Engineer: The target is an FCD domain-containing protein from Nocardia, possibly a single domain of it: MTWTELHQRTDIVHTVLARAQVDPNDPGLFAGLPDLDRLFGGVDGLLRALANRWDNHLRVKVEQAEFDGKTLVEAYLELAAEQPALRALLDAHTAIGQTTRDRALAR

The starting binder is a nanobody, numbered sequentially along its chain: QVQLQESGGGLVQAGGSLRLSCAASGRTESILQVAWFRQTPGKEREFVAAIDWLLGGTLYADSVKGRLTISRGNAKNTVSLQMNVLKPDDTAVYYCAAYVSVDDNKYDYWGQGTQVTVSS

Here is the predicted structure of the unmutated complex.
């Protein structure tokens, strides 16, 4: 992966999250994203990449919560408050997002 | 303006570990992403790992997945690359790079590089 490709991927992610901040159900949420198919494998690939970013960050929050004596639910809620656009996007567009939330809250 | 300073390189035996650090200063609030690249003589820079500055999302090259970990460092405005189970093929100069947005303009900043040498 090249530095230019990293820029292009980062720009797509930030664009979609900015749109989701306004309306996660925007019919144009994924429109006009240059090279989406090549960089992410389309919308499904982008959603998978965003879900993985959430999961990796949540894992770190859970590890910190165990150290700090916080519950898993508290860790999840802190992350959701820090990244509301990402959470809303995942809830609206992926079964993976819903499953991850259900697992965190059940613990 | 963003300045990047790498540290933590050195000589290590195969199977050993090193922790690289990248300290960012200047307009650090404008950073979108930090990445590590590595380069051996006669080759182009190879992507190693990246982290989104605010989102914390990480991405790894397949060649390093499971052995190297990028994270925000303990010190403010730092990024760490934890390097475990090092192999001679990991020998390279490691560069920290930042992708920065100020208003409508995009900028790249690179560190000076730090040498990692893995001996058998």
């Amino acid at each position: 992966m090249t530095w230019t490709e990293l820029h292009q991927r980062t720009d797509i992610v930030h664009t979609v999250l900015a749109r989701a901040q306004v309306d996660p159900n925007d019919p144009g949420l994924f429109a006009g994203l240059p090279d989406l198919d090549r960089l992410f494998g389309g919308v499904d690939g982008l959603l998978r990449a965003l879900a993985n970013r959430w999961d990796n960050h949540l894992r770190v929050k859970v590890e910190q919560a165990e150290f700090d004596g916080k519950t898993l639910v508290e860790a999840y809620l802190e992350l959701a408050a820090e990244q509301p656009a990402l959470r809303a996007l995942l809830d609206a567009h992926t079964a993976i997002g819903q499953t991850t939330r259900d697992r965190a809250l059940a613990r | 303006q963003v300045q990047l300073q790498e540290s933590g390189g050195g000589l290590v035996q195969a199977g050993g570990s090193l922790r690289l650090s990248c300290a960012a200063s200047g307009r650090t609030e404008s950073i979108l992403q930090v990445a590590w690249f590595r380069q051996t003589p006669g080759k182009e820079r190879e992507f190693v790992a990246a982290i989104d500055w605010l989102l914390g999302g990480t991405l790894y090259a397949d060649s390093v997945k499971g052995r190297l970990t990028i994270s925000r460092g303990n010190a403010k405005n730092t990024v760490s690359l934890q390097m475990n189970v090092l192999k001679p093929d990991d020998t390279a100069v490691y560069y920290c790079a930042a992708y920065v947005s100020v208003d409508d303009n995009k900028y790249d900043y690179w560190g000076q590089g730090t040498q990692v040498t893995v001996s058998s």

Where do they meet?

Analyst: Mainly along the target's first helix, at Trp3, Leu6, His7, Thr10, Asp11 and His14, and at its Arg53. All three CDRs and several framework aromatics take part. Structures and outcomes alike are computed from modelled interfaces, not measured. Each step is compared with the template, the best design so far.

Engineer: Binder Leu54, in CDR2, only grazes target Gln83. Is the Leu54→Glu variant predicted to bind less well than the template?

Analyst: No, comparable binding is expected. The glutamate just brushes target His14. Neither side chain does much here, so the template stays.

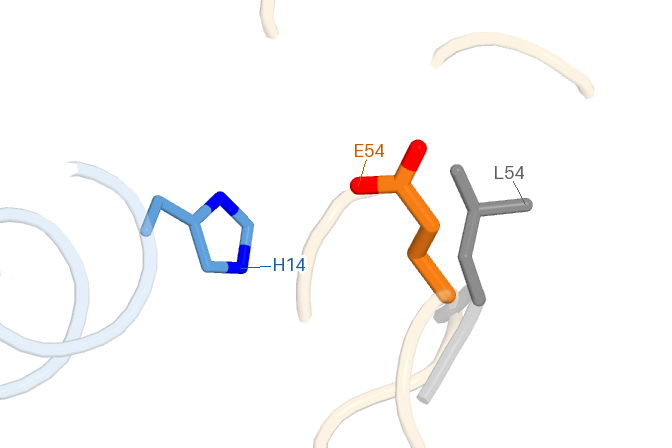
Leu54→Glu near target His14, with the old side chain gray, the new one orange and target residues blue. Each close-up shows one of several predicted models, with close polar atoms joined by dashes; a bond that most other predictions lack is treated as absent in the text.

Engineer: Binder Gln33, in CDR1, hydrogen-bonds to target Thr10. Weaker or stronger with Gln33→Arg?

Analyst: Weaker, by prediction, and no reliable pose emerges. A long, positive side chain may fit poorly against the helix, with target Arg53 nearby.

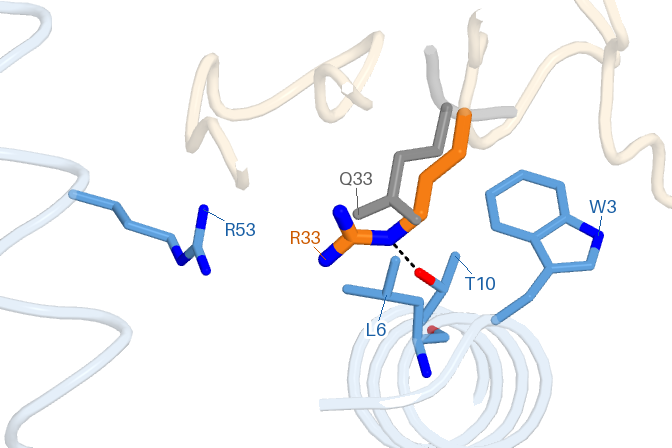
Gln33→Arg with target Trp3, Leu6, Thr10 and Arg53.

Engineer: Binder Asp52, in CDR2, forms a salt bridge with target Arg53. If we make Asp52→Glu, do we lose predicted affinity?

Analyst: No, we are predicted to gain it. Glu52 keeps the bridge and also packs against that arginine, probably thanks to its extra methylene. Binder Gln33 picks up target Leu6, though binder Lys106 loses its salt bridge to target Asp11. Glu52 enters the template.

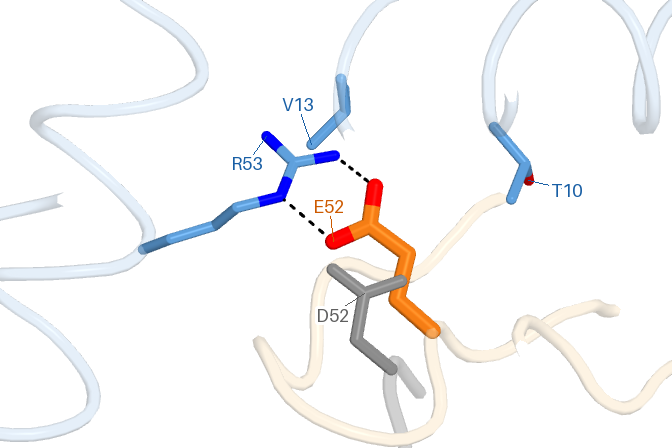
Asp52→Glu with target Thr10, Val13 and Arg53.

Engineer: Binder Leu55, also in CDR2, rests on target Leu17 and Arg53, with a backbone hydrogen bond to His57. Report the expected outcome of Leu55→Phe.

Analyst: Likely improved. The ring keeps target Leu17 and trades Arg53 for Val13 and His14, while the backbone bond holds. Binder Gln33 lets go of target Leu6. In this pose, the broader side chain seems to cover the helix better. Phe55 is carried forward.

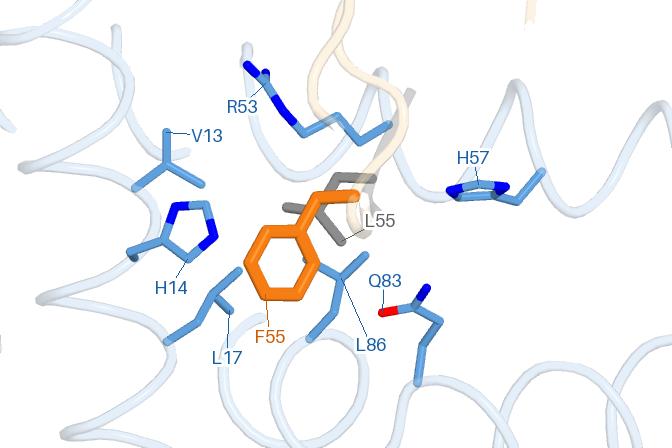
Leu55→Phe with target Val13, His14, Leu17, Arg53 and His57.

Engineer: Binder Gln33 both packs against and hydrogen-bonds to target Thr10. Is weaker binding predicted for Gln33→Ile?

Analyst: Yes, much weaker binding is predicted. Isoleucine touches target Leu6 and Thr10 but cannot make the hydrogen bond. Binder Phe37, Leu54 and Phe55 also lose contacts, with target Leu6, Gln83 and Val13 respectively. In this template, the branched side chain apparently unsettles the wider fit.

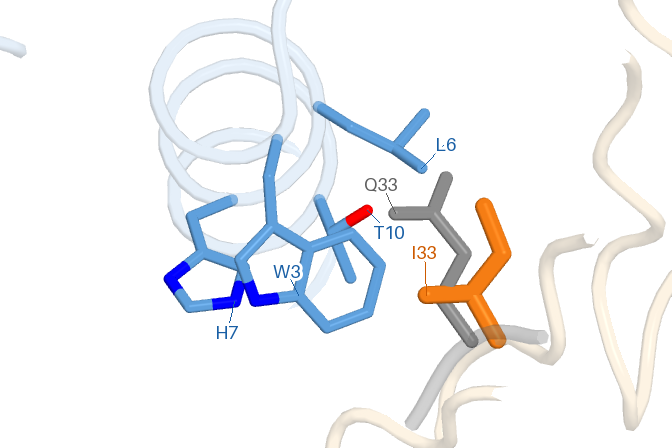
Gln33→Ile with target Trp3, Leu6, His7 and Thr10.

Engineer: Binder Glu29 in CDR1 and Trp53 in CDR2 have no steady contact, while Phe55 covers target Val13, His14 and Leu17. Weaker or stronger with Glu29→Ser/Trp53→Leu/Phe55→Leu?

Analyst: Far weaker, in the prediction. Ser29 and Leu53 find no lasting partner, and Leu55 returns to target Leu17 and Arg53. The salt bridge from binder Glu52 disappears, as does the backbone bond from binder Leu54 to target Gln83. CDR2 seems to lose its grip, but no single change can be blamed.

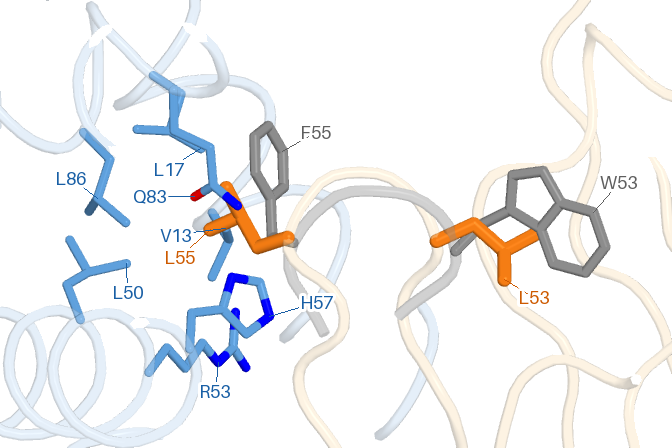
Phe55→Leu and Trp53→Leu with target Val13, Leu17, Arg53 and His57.

Engineer: Binder Asp108, in CDR3, hydrogen-bonds to target Trp3 and His7 and packs on Trp3. Binder Gln33 holds target Thr10, and binder Trp53 has no steady partner. If we make Gln33→Ile/Trp53→Leu/Asp108→Tyr, do we lose predicted affinity?

Analyst: No, a gain is predicted, and the pose shifts. Tyr108 packs against target Trp3 and His7 and hydrogen-bonds to His7. Ile33 lies across target Leu6, His7 and Thr10, while binder Leu53 still has no steady contact. Binder Phe47 moves from target Met1 and Leu6 to Trp3, and binder Phe37 leaves Leu6. Binder Glu52 gains target Thr10, and binder Phe55 gains Arg53.

Ile33 did badly alone, so its value evidently depends on its company, though no one change earns the credit. All three enter the template.

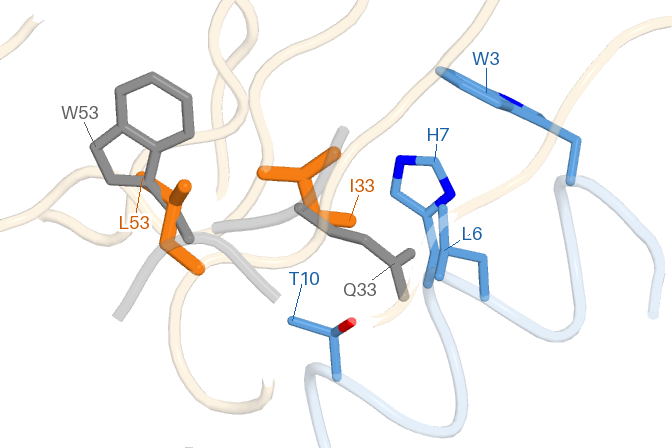
Gln33→Ile and Trp53→Leu with target Trp3, Leu6, His7 and Thr10.

Engineer: Binder Leu59, in CDR2, now sits against target Trp3 and Leu6. Report the expected outcome of Leu59→Phe.

Analyst: Likely much impaired. The ring touches target Met1 and Leu6 but gives up Trp3. It may be too broad and rigid to settle beside the tryptophan.

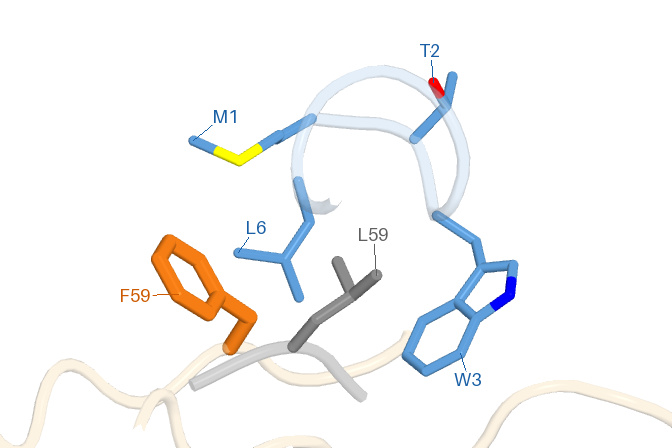
Leu59→Phe with target Met1, Thr2, Trp3 and Leu6.

Engineer: Binder Ala50, in CDR2, makes only faint contact with target Trp3 and Leu6. Is the Ala50→Leu variant expected to bind less well?

Analyst: Yes, far weaker binding is predicted, and the pose is unreliable. Faint contact need not mean spare room: leucine probably crowds the spot where the target helix lies.

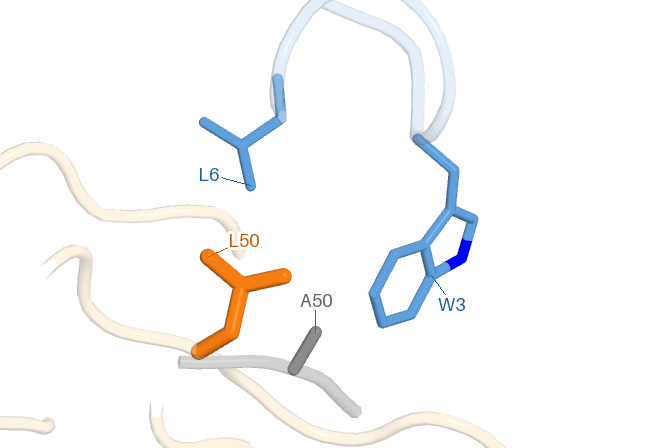
Ala50→Leu with target Trp3 and Leu6.

Engineer: Binder Tyr99, in CDR3, packs on target His7 and Asp11 and hydrogen-bonds to Asp11. Weaker or stronger with Tyr99→Asn?

Analyst: Much weaker, as modelled, with no trustworthy placement on the target. Asparagine can form hydrogen bonds, but it may be too small and polar to fill the space the ring leaves.

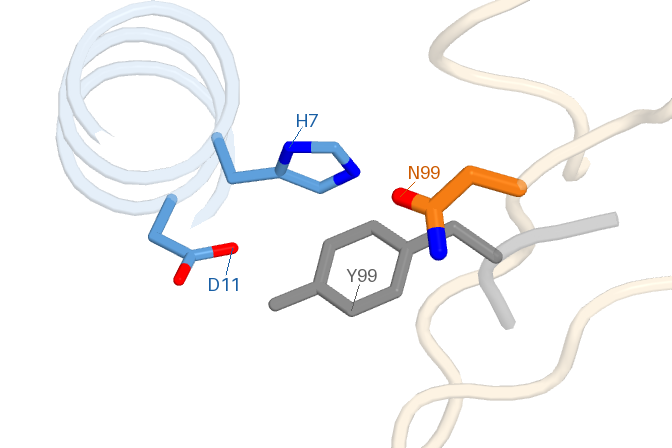
Tyr99→Asn with target His7 and Asp11.

Engineer: Binder Glu52 now leans on target Thr10. If we make Glu52→Tyr, do we lose predicted affinity?

Analyst: Yes, predicted affinity falls sharply, and the complex has no dependable pose. A bulky ring may not fit where the slender glutamate does, and the change also removes a negative charge near target Arg53.

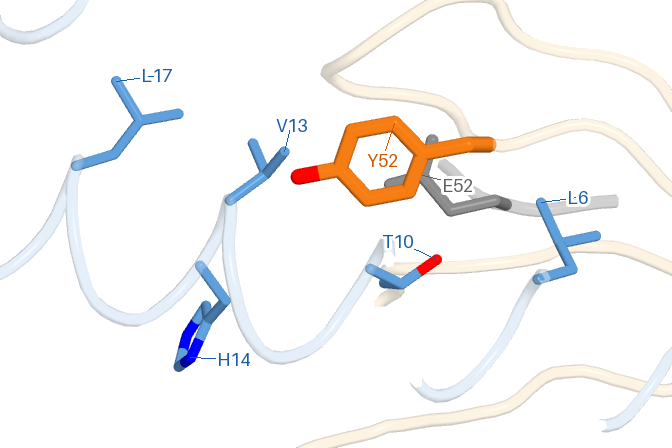
Glu52→Tyr with target Leu6, Thr10, Val13, His14 and Leu17.

Engineer: Binder Tyr108 packs on target Trp3 and His7 and hydrogen-bonds to His7. Report the expected outcome of Tyr108→Phe.

Analyst: Likely much impaired. Phenylalanine keeps target Trp3 but loses His7 altogether. New contacts from binder Ile33 and Ala50 to target Trp3, and from binder Leu59 to Thr2, do not compensate. Only the hydroxyl is removed, which suggests that its hydrogen bond holds the ring against the histidine.

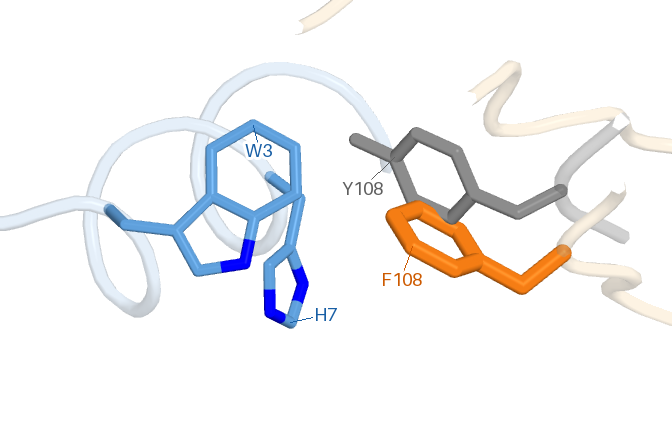
Tyr108→Phe with target Trp3 and His7.

Engineer: Binder Phe55 now contacts target Val13, Leu50 and Arg53, with a backbone bond to Arg53. Is weaker binding expected from Phe55→Leu?

Analyst: No, better binding is predicted. Leucine loses the backbone bond but keeps the packing and adds target Phe40 and Ala49. The gain comes even though binder Arg72 moves close to the like-charged target Arg53. Phenylalanine was favored earlier, but since the pose shifted this position faces a different hydrophobic pocket, which leucine seems to fit more snugly. Leu55 goes into the template.

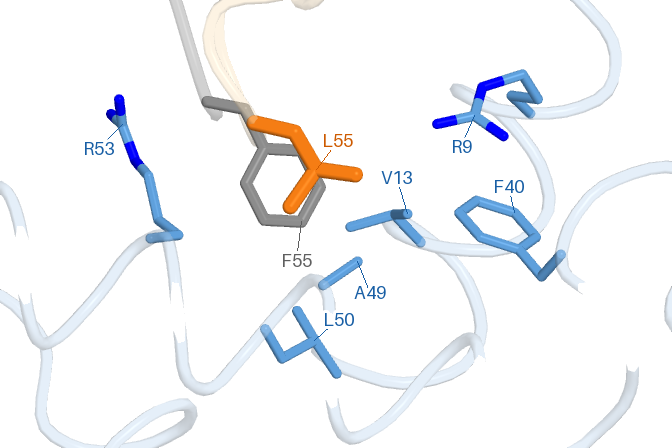
Phe55→Leu with target Val13, Phe40, Ala49, Leu50 and Arg53.

Engineer: So binder Leu55 sits among target Val13, Phe40, Ala49, Leu50 and Arg53. Weaker or stronger with Leu55→Asp?

Analyst: Far weaker, by prediction. Binder Asp55 and Glu52 both form salt bridges to target Arg53, and binder Arg72 is no longer close to it. But the hydrophobic pocket is abandoned, and binder Leu54 loses target His14 and switches its backbone bond from Arg53 to His57. Better charge pairing apparently cannot repay the lost packing.

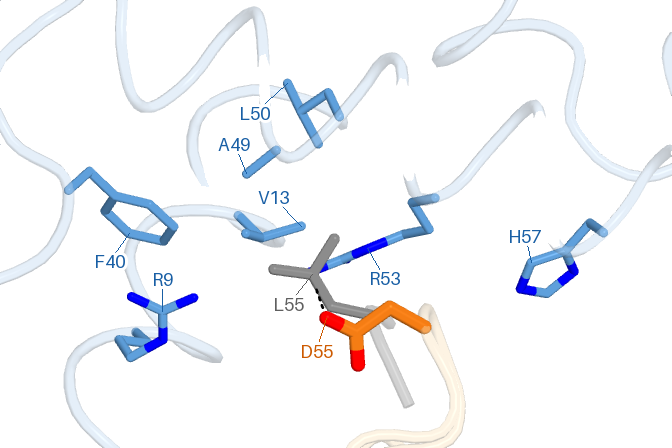
Leu55→Asp with target Val13, Phe40, Ala49, Leu50, Arg53 and His57.

Engineer: Binder Tyr99 still packs on target His7 and Asp11, with its hydrogen bond to Asp11. If we make Tyr99→Leu, do we lose predicted affinity?

Analyst: No, predicted affinity is about the same. Leucine merely skims target His7, while binder Lys106 regains its salt bridge to Asp11. That bridge may offset the lost hydrogen bond, and leucine may supply enough nonpolar bulk. With no clear gain, Tyr99 stays.

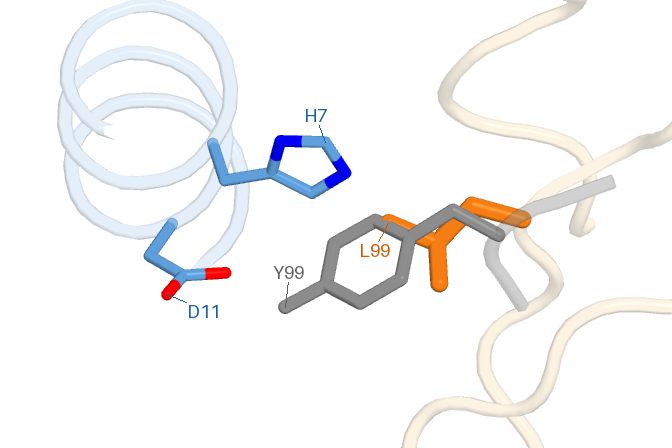
Tyr99→Leu with target His7 and Asp11.

Engineer: Report the expected outcome of Tyr99→Thr, replacing the same ring beside target His7 and Asp11.

Analyst: Likely much impaired. Threonine makes no lasting contact. Binder Ile33 loses target Leu6, and binder Phe37 and Tyr108 lose Trp3, although binder Leu59 picks up Thr2. Taken with asparagine and leucine, this suggests that position 99 needs a sizeable, largely nonpolar side chain to support its neighbors.

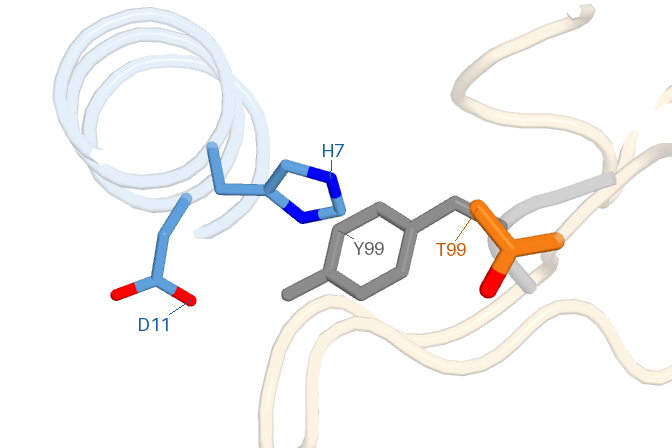
Tyr99→Thr with target His7 and Asp11.

Engineer: Binder Leu59 rests on target Trp3. Is the Leu59→Met variant predicted to bind less well?

Analyst: No, comparable binding is expected. Methionine keeps target Trp3 and adds Thr2. Its flexible chain seems to fit where phenylalanine does not, but it brings no clear advantage, so Leu59 remains.

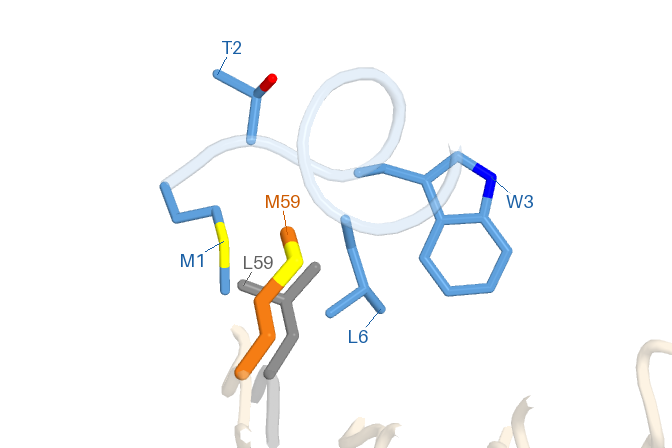
Leu59→Met with target Met1, Thr2, Trp3 and Leu6.

Engineer: Which design comes out best overall?

Analyst: The one carrying Gln33→Ile/Asp52→Glu/Trp53→Leu/Asp108→Tyr, with position 55 back at its original leucine. It is predicted to bind far better than the start, and its modelled interface is confident: QVQLQESGGGLVQAGGSLRLSCAASGRTESILIVAWFRQTPGKEREFVAAIELLLGGTLYADSVKGRLTISRGNAKNTVSLQMNVLKPDDTAVYYCAAYVSVDDNKYYYWGQGTQVTVSS

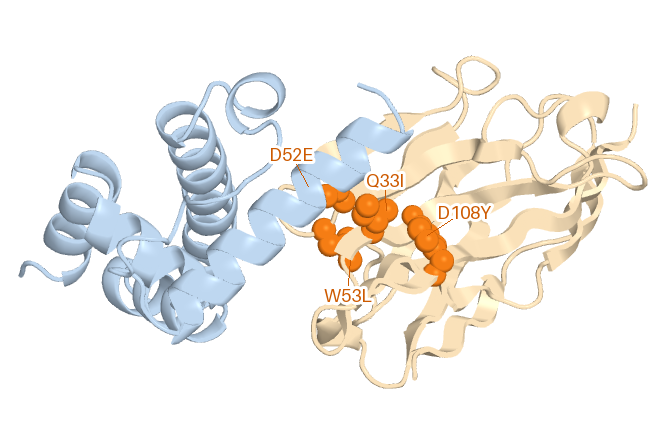
The whole final complex, with the target pale blue, the binder pale orange and the side chains that differ from the start as orange spheres.

Engineer: What does this target want from a binder?

Analyst: The predictions favor a close, mostly hydrophobic fit along its first helix. Target Trp3 is surrounded by binder Ala35, Phe37, Phe47, Leu59 and Tyr108, and position 108 needs its hydroxyl as well as its ring to hold target His7. Binder Leu32, Ile33 and Glu52 cover the helix around target Thr10, though Ile33 is favored only alongside the changes it arrived with. In the final pose, binder Leu55 fills the pocket of target Val13, Phe40, Ala49 and Leu50, while the backbone at binder positions 53 and 54 hydrogen-bonds to target Arg53.

They also favor a sizeable side chain, tyrosine or leucine, at binder position 99, a small one at 50, and leucine or methionine at 59. They count against rings at 52 and 59, arginine at 33, small polar residues at 99, and trading the packing at 55 for a salt bridge. Because those at 33 and 55 vary with context, preferences are worth rechecking whenever the pose shifts.